The target is a thioredoxin domain-containing protein from Enterococcus.

Target sequence: MKKVIFPMLLLINTGLSLAGCTNSNNVTTESAVFPISSVEVLNPKQKEAYKNNTISLNLVSPVEFTEKLKEVSDKETIFVYFGRVTCPYCRSFVAELNKLLNSQSPTIFYIDTENTETNLDIQNIRKQYDVEFVPSFIKIKNQNIDTYNSEIEKLEDFFLNLIHLF

Starting minibinder sequence: QRLAEVLRQAARKAGDYDYQAIARRILDWMDRNGYSGGPAIRRELEEFAASPSENQRRRRRFANFLRSAVEELEAQ

Folding the sequences together gives this model.
Amino acid sequence: MKKVIFPMLLLINTGLSLAGCTNSNNVTTESAVFPISSVEVLNPKQKEAYKNNTISLNLVSPVEFTEKLKEVSDKETIFVYFGRVTCPYCRSFVAELNKLLNSQSPTIFYIDTENTETNLDIQNIRKQYDVEFVPSFIKIKNQNIDTYNSEIEKLEDFFLNLIHLF
Amino acid sequence: QRLAEVLRQAARKAGDYDYQAIARRILDWMDRNGYSGGPAIRRELEEFAASPSENQRRRRRFANFLRSAVEELEAQ
Repeated sequence: MKKVIFPMLLLINTGLSLAGCTNSNNVTTESAVFPISSVEVLNPKQKEAYKNNTISLNLVSPVEFTEKLKEVSDKETIFVYFGRVTCPYCRSFVAELNKLLNSQSPTIFYIDTENTETNLDIQNIRKQYDVEFVPSFIKIKNQNIDTYNSEIEKLEDFFLNLIHLF
Repeated sequence: QRLAEVLRQAARKAGDYDYQAIARRILDWMDRNGYSGGPAIRRELEEFAASPSENQRRRRRFANFLRSAVEELEAQ
């Protein structure tokens, strides 16, 4: 019977094959198996734009969000945005959302998903709200949870509580 | 096995990153490591890498493809 013990041996072989190469940083690491190229090309202007487009949002941890949601009355409408700067779709989304904001806007919470792979609280809250894909933009009112779907509605209609008829 | 682990890691990122970039990274990994198994999997990855990245239906199809491919490879 063959056991799956080869991972350690294969890691050694991977290390050996990379030790002699002149350009090892691009091929070298198991942790770099999936360095996403969008992260590698994310320039300071993209980082600054995302910061500016999210500065009005209420950044919270998953635990903080859950606690704050208990304080929201059934008559209030609140929103939560799940996203990360390294997601190009998220960068586009927050730019669009920011154009709709003003001093009368309802509370929008922001859960930064950058560390999803290593943070169990983020994993758990994403599962709770069915956030498989980011950006995810969720409206909560009177215990009703509605997720924005850009394939069937416009963000301005969803956010400004306009009627979206099907 | 090794491809299955790469695809599993990719599946965890499919909801958060550009799927064309993920597909290109998997193909690059296969090339760098001399991986020649799974010609159907390679063909699908090439199609996703060539596809425009702004289609939500295609994002979902890519995630489903990755999960199905992992299941197939692990069943061997």

All structures and binding outcomes described here come from a structure prediction model, and none has been measured by experiment.

## Round 1: R2Y+Y17E+R60Q

The combination R2Y+Y17E+R60Q is predicted to destabilize the complex severely, so the starting design remains the baseline, the best design so far. In that design the binder's Tyr17 lies against target Ile36 and Arg84 and hydrogen-bonds to the latter. Binder Arg60 forms a salt bridge with target Glu132 and rests on Phe133, while binder Arg2 has no lasting partner. The mutant cannot be placed reliably on the target. Losing an aromatic ring and an ion pair is a plausible cause, but the three mutations cannot be judged separately.

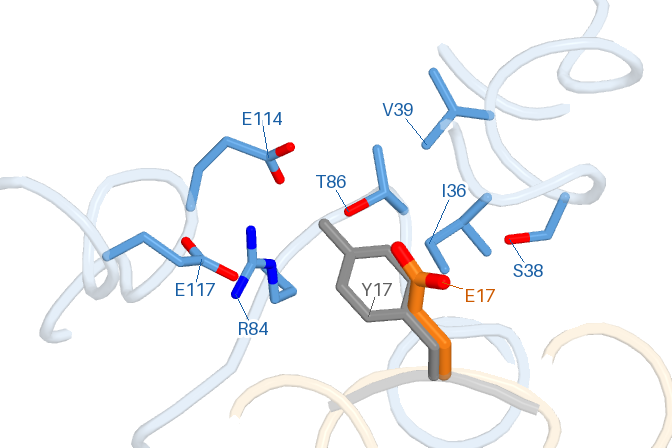
Y17E is overlaid on the baseline pose, with the old side chain in gray, the new one in orange and target residues, including Ile36, Arg84 and Glu117, in blue. Dashes in these pictures mark polar contacts in a single prediction; some don't hold up in repeat predictions, and the text doesn't count them.

## Round 2: R2L

R2L leaves the predicted stability of the complex essentially unchanged, and the baseline keeps its arginine. Neither side chain at this position in the binder's first helix makes a persistent contact with the target, which may be why trading a charge for a hydrophobic group matters so little.

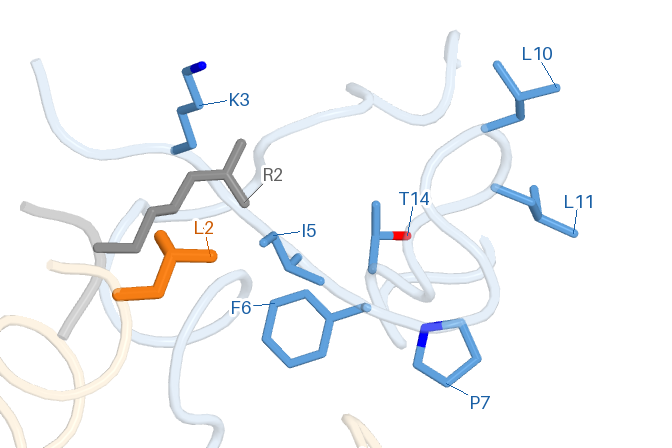
R2L is shown with target residues including Ile5, Phe6, Pro7 and Leu10.

## Round 3: R25Q

R25Q is predicted to stabilize the complex and enters the baseline. In the binder's second helix, Arg25 leans on target Phe34, whereas Gln25 hydrogen-bonds to the backbone of target Pro35 and lies against Ile36. A shorter, neutral amide seems to suit this loop, which offers backbone polar groups among hydrophobic side chains.

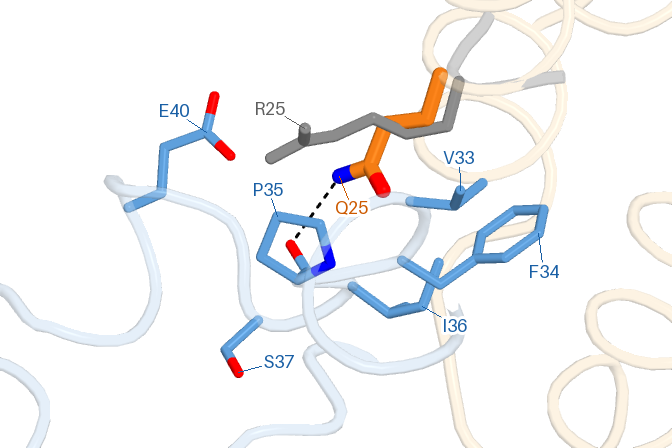
R25Q is shown beside target Phe34, Pro35 and Ile36.

## Round 4: Q9K+R59S+R60D

A large destabilization is predicted for Q9K+R59S+R60D, and the set is discarded. In the baseline, binder Gln9 touches target Phe34, and binder Arg60 touches target Phe133. The binder's Arg59, in helix 4, lies against target Tyr89 and Phe133 and hydrogen-bonds to the Val134 backbone. The mutant has no dependable modelled arrangement, but serine and aspartate are probably too short to replace the arginines, and Asp60 may be repelled by nearby target glutamates. No single mutation can be blamed.

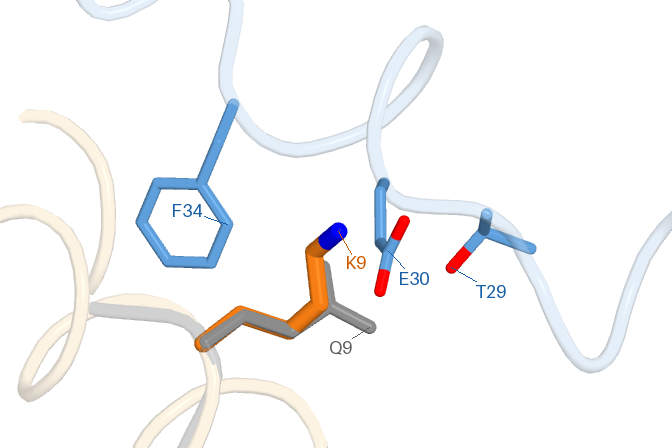
Q9K is superimposed on the baseline pose near target Thr29, Glu30 and Phe34.

## Round 5: E54M

The loop mutation E54M is predicted to stabilize the complex and is carried forward with Gln25. The binder's Glu54 only grazes target Tyr89, but methionine settles against it as the binder shifts position. A flexible, nonpolar thioether is generally a better partner for an aromatic ring than a carboxylate, which is costly to strip of water, and this probably accounts for the gain.

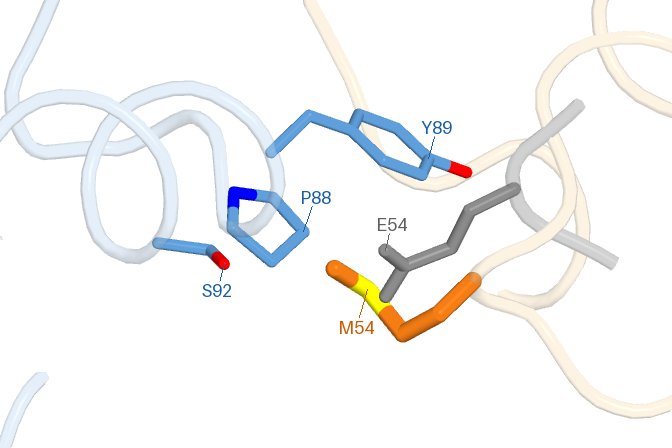
E54M is shown with target Pro88, Tyr89 and Ser92.

## Round 6: A21F

With A21F, the complex is predicted to be about as stable as before, and the baseline stands. Ala21, in the binder's second helix, scarcely reaches target Val39, while phenylalanine covers Ile36, Val39 and Glu40. The binder also moves: its Asp18 leaves target Pro88 to hydrogen-bond with Tyr89, and its Ser53 loses a backbone hydrogen bond to that tyrosine. The gains and losses may cancel, so a larger contact surface need not be an improvement.

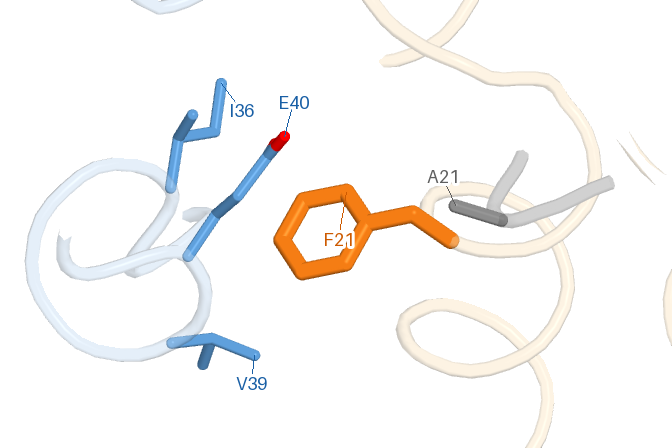
A21F is shown with target Ile36, Val39 and Glu40.

## Round 7: E5Q

E5Q is predicted to destabilize the complex and is dropped. Neither residue at this site in the binder's first helix holds a contact with the target. The pose changes nonetheless, bringing binder Trp29 onto target Phe34 and drawing binder Gln25 away from target Val39. These contacts do not clearly explain the loss.

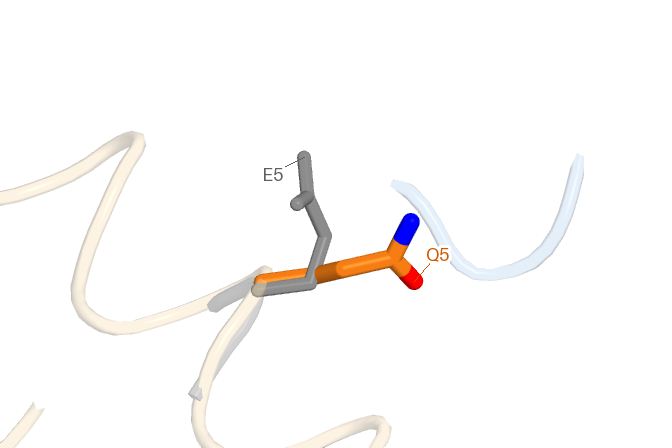
E5Q is shown with the old binder laid onto the new pose and no target residue near enough to draw.

## Round 8: R2Y

On its own, R2Y destabilizes the predicted complex, so Arg2 stays. Both arginine and tyrosine merely brush target Asn26. As the binder shifts, its Ala21 replaces its Gln25 against target Val39, an exchange that offers no obvious reason for the result. The tyrosine may have contributed to the loss in round 1, although the baseline there is different.

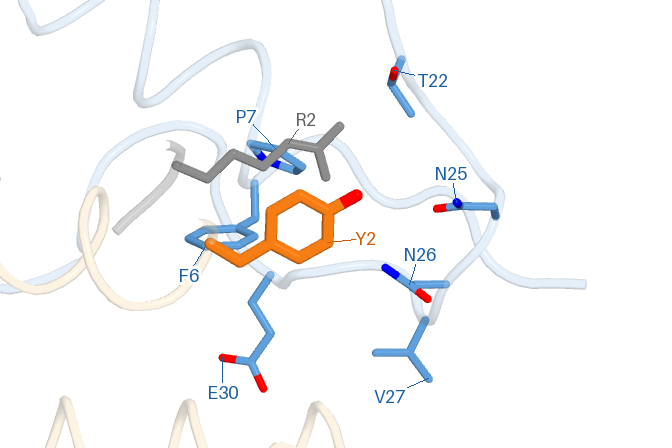
R2Y is shown among target residues including Asn25, Asn26 and Val27.

## Round 9: A10Y

A10Y is predicted to destabilize the complex greatly and is rejected. Ala10, in the binder's first helix, sits directly against target Phe34, and with tyrosine there the model finds no trustworthy binding position. The likely reason is steric, since a space that fits a methyl group may have no room for a phenol ring.

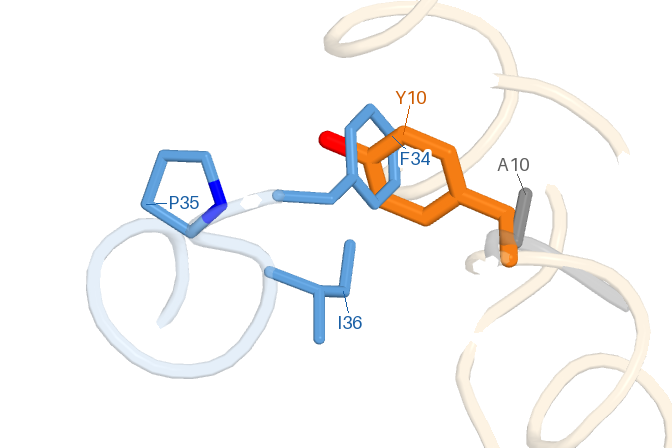
A10Y is overlaid on the baseline pose beside target Phe34, Pro35 and Ile36.

## Round 10: E5Y

The prediction for E5Y is a destabilized complex, and the baseline is retained. Where binder Glu5 has no regular partner, tyrosine makes a glancing contact with target Val33. In the altered pose, binder Lys13 and Ile22 both lose target Ile36, and binder Gln25 moves from target Val39 to Ser37. Poorer coverage of Ile36 may contribute. Because glutamine is also unfavorable here, the glutamate's charge could matter indirectly, perhaps within its own helix.

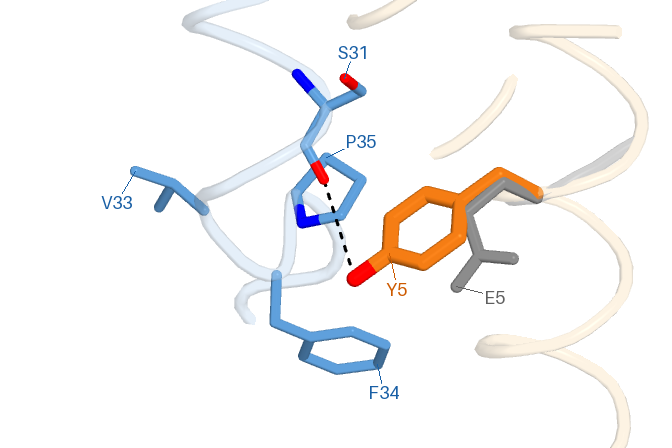
E5Y is shown with the old binder laid onto the new pose, near target Ser31, Val33, Phe34 and Pro35.

## Round 11: R2T+G15P+W29V

Together, R2T+G15P+W29V are predicted to destabilize the complex, and none is kept. In the binder's loop, Pro15 preserves the glycine's main-chain hydrogen bond with target Val134 and adds a contact with Phe133. Binder Thr2 loses the faint contact with target Asn26, and binder position 29 has no steady partner before or after. The pose shifts, separating binder Val6 from target Phe34. That loss may outweigh the proline's new contact, but its cause cannot be assigned to one mutation.

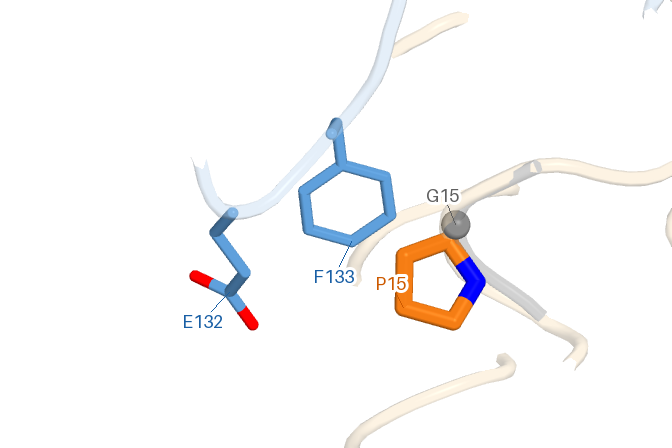
G15P is shown with target Glu132 and Phe133.

## Round 12: W29K

W29K has a destabilizing effect on the modelled complex and is set aside. Neither side chain at this site in the binder's second helix consistently touches the target. Yet the binder moves, its Gln25 parts from target Val39, and its Arg57 loses a salt bridge with target Glu151. The tryptophan may help maintain the binder's shape or orientation, which would also fit the result with valine in round 11.

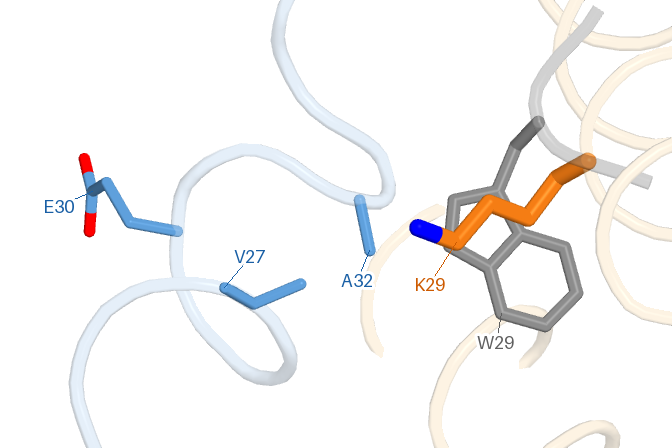
W29K is shown with target Val27, Glu30 and Ala32.

## Round 13: R59M

R59M is predicted to destabilize the complex sharply, so the baseline keeps Arg59. This arginine contacts target Tyr89 and Phe133 while hydrogen-bonding to the Val134 backbone, and without it the binder has no well-defined placement. Methionine offers a long nonpolar chain but can neither donate that hydrogen bond nor present a positive charge to the rings. The guanidinium group therefore appears important, and its removal could explain much of round 4.

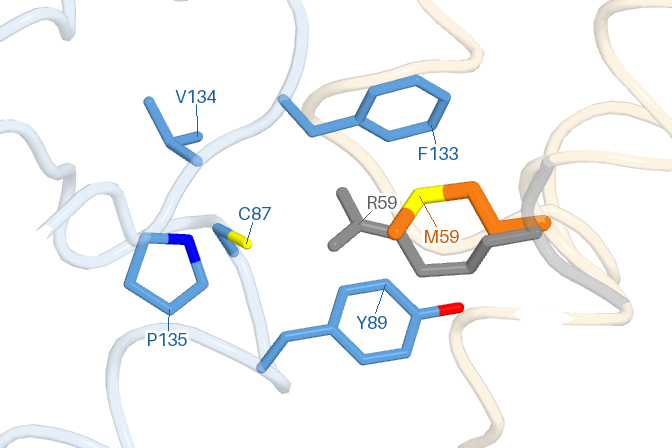
R59M is superimposed on the baseline pose among target residues including Tyr89, Phe133 and Val134.

## Round 14: Y17V

Y17V brings a large predicted destabilization and is not adopted. The binder's Tyr17 both lies along target Arg84 and hydrogen-bonds to it, whereas valine only skims Glu40, Arg84 and Tyr89. The binder repositions, its Asp18 losing target Pro88 and its Trp29 meeting target Phe34. This loop position appears to need the reach of a ring with a polar tip, a reading consistent with the glutamate in round 1.

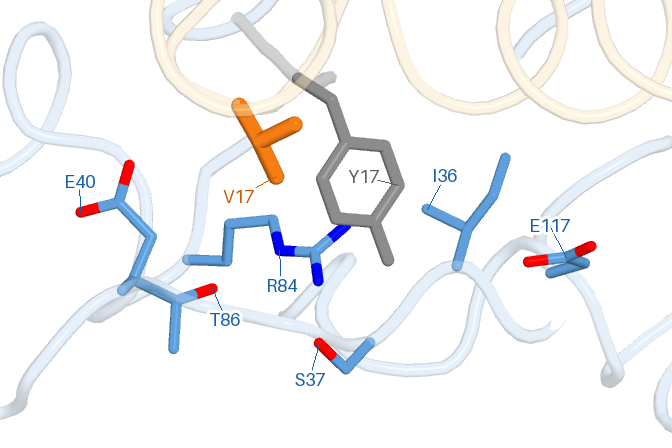
Y17V is shown with target residues including Ile36, Glu40, Arg84 and Thr86.

## Round 15: Y19H+M54L+R59A

Y19H+M54L+R59A is predicted to destabilize the complex heavily, leaving the baseline as it is. All three original binder residues meet target Tyr89, Tyr19 only marginally and Met54 and Arg59 more fully. The mutant yields no credible pose to inspect. Given round 13, the loss of Arg59 could suffice, so little can be concluded about histidine or leucine.

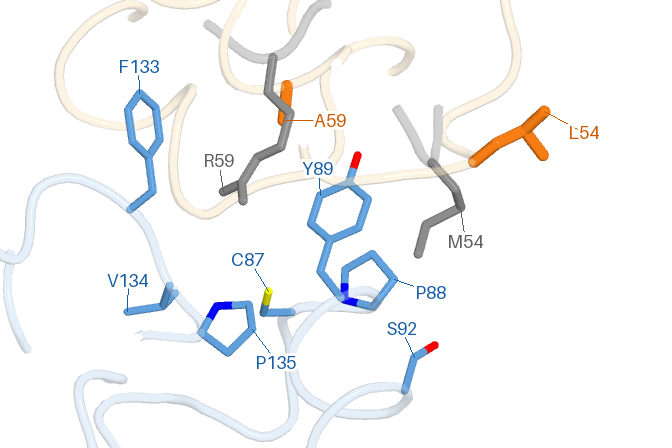
R59A and M54L are shown with target residues including Pro88, Tyr89, Phe133 and Val134.

## Round 16: Q56L

Q56L is predicted to stabilize the complex and joins Gln25 and Met54 in the baseline. In the binder's fourth helix, Gln56 rests against target Glu151, and leucine keeps that contact while adding Phe133. The accompanying shift costs binder Ser53 its backbone hydrogen bond to target Tyr89, but covering the phenylalanine with a nonpolar side chain apparently more than compensates.

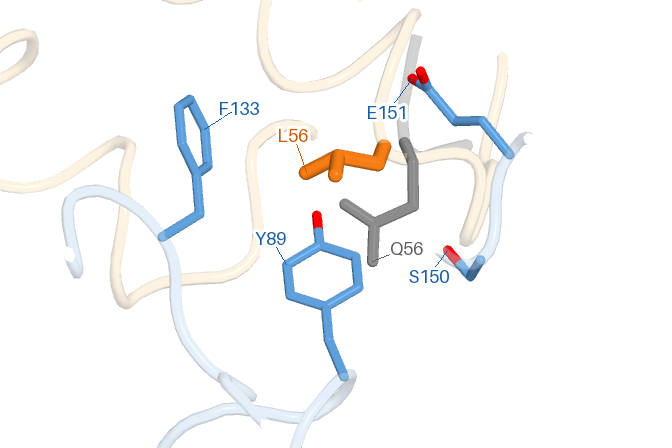
Q56L is shown with target Tyr89, Phe133, Ser150 and Glu151.

## Round 17: A21D+S53G+L56W

Stabilization of the complex is predicted for A21D+S53G+L56W, and all three mutations enter the baseline. Binder Trp56 retains the leucine's contacts with target Phe133 and Glu151 and extends to Tyr89 and Pro135. Binder Gly53 gives up the serine's marginal contact with target Tyr89, while binder Asp21, replacing an alanine with no steady partner, puts a negative charge near target Glu40.

Nearby, binder Asp18 moves from target Pro88 to hydrogen-bond with Tyr89, and binder Met54 picks up Pro88. Binder Tyr17 no longer lies along target Arg84, and binder Tyr19 loses a backbone hydrogen bond to target Tyr89. The broad indole ring is an appealing explanation for the gain, but none of these mutations is tested alone, and the aspartate may simply be tolerated.

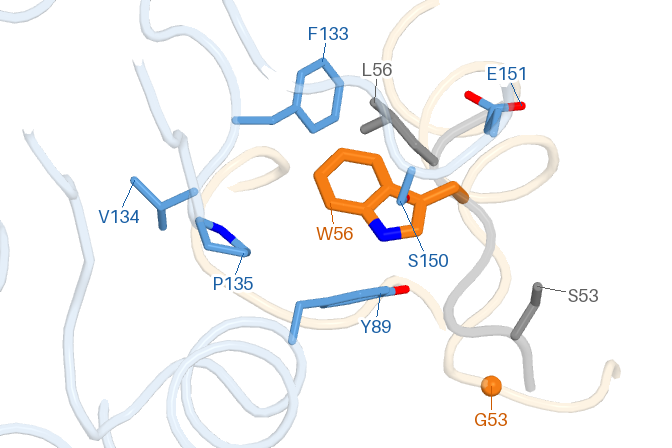
L56W and S53G are shown with target residues including Tyr89, Phe133, Pro135 and Glu151.

## Round 18: D18V

D18V is predicted to destabilize the complex, and the aspartate is retained. In the binder's loop, Asp18 touches and hydrogen-bonds to target Tyr89, whereas valine lies against Pro88. Binder Asn55 gains a backbone hydrogen bond to target Tyr89, and binder Asp21 is no longer close to target Glu40, but neither change seems to make up for the lost side-chain interaction.

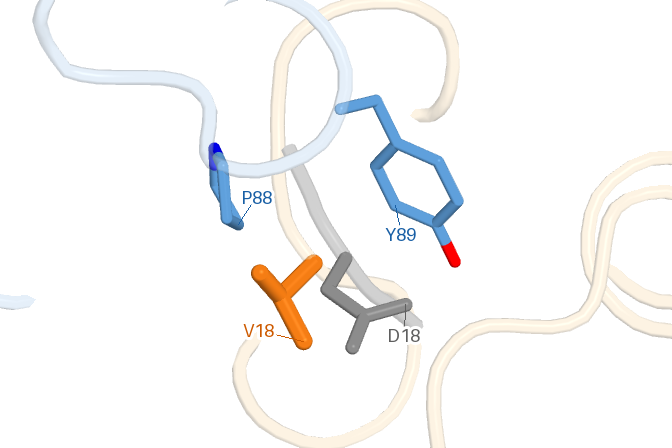
D18V is shown with target Pro88 and Tyr89.

## The resulting design

The best design is that of round 17. It differs from the start by A21D+R25Q+S53G+E54M+Q56W and is predicted to form a far more stable complex.

Final minibinder sequence: QRLAEVLRQAARKAGDYDYQDIARQILDWMDRNGYSGGPAIRRELEEFAASPGMNWRRRRRFANFLRSAVEELEAQ

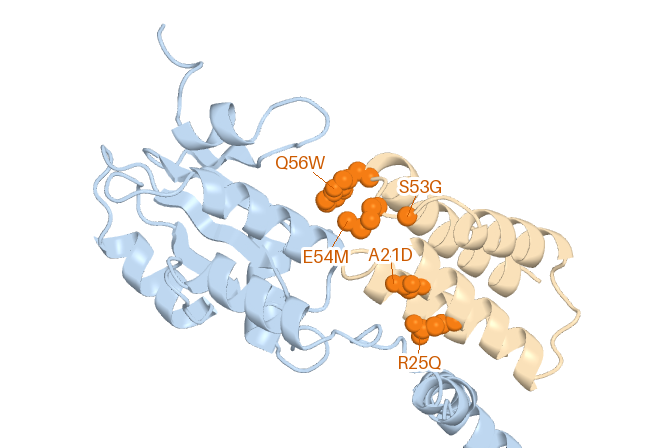
The whole final complex is shown with the target in pale blue, the binder in pale orange and the side chains that differ from the start as orange spheres.

The predictions favor a binder that surrounds target Tyr89 and Phe133. Binder position 59 calls for arginine, which contacts both rings and hydrogen-bonds to the target's Val134 backbone. Nonpolar side chains suit the binder positions around it: methionine at 54, and leucine or, in the best combination, tryptophan at 56. In the binder's loop, tyrosine at 17 and aspartate at 18 are preferred over valine, probably in part for their hydrogen bonds to target Arg84 and Tyr89. Beside target Phe34 and Ile36, the favored binder has a small residue at 10, a neutral amide at 25 and hydrophobic contacts from Val6, Ile22 and Ile26.

The final model also holds a main-chain hydrogen bond between binder Gly15 and target Val134. Salt bridges run from binder Lys13 to target Glu117, and likewise from Asp16 to Arg84 and Arg126, Arg60 to Glu151, and Arg67 to Glu132, although none is tested in isolation.

The changes most clearly disfavored in the binder are replacing Arg59, shortening Tyr17 and placing a bulky ring at position 10. The predictions also argue against replacing its Glu5 or Trp29, or putting tyrosine at position 2, even though these sites have little or no direct contact with the target.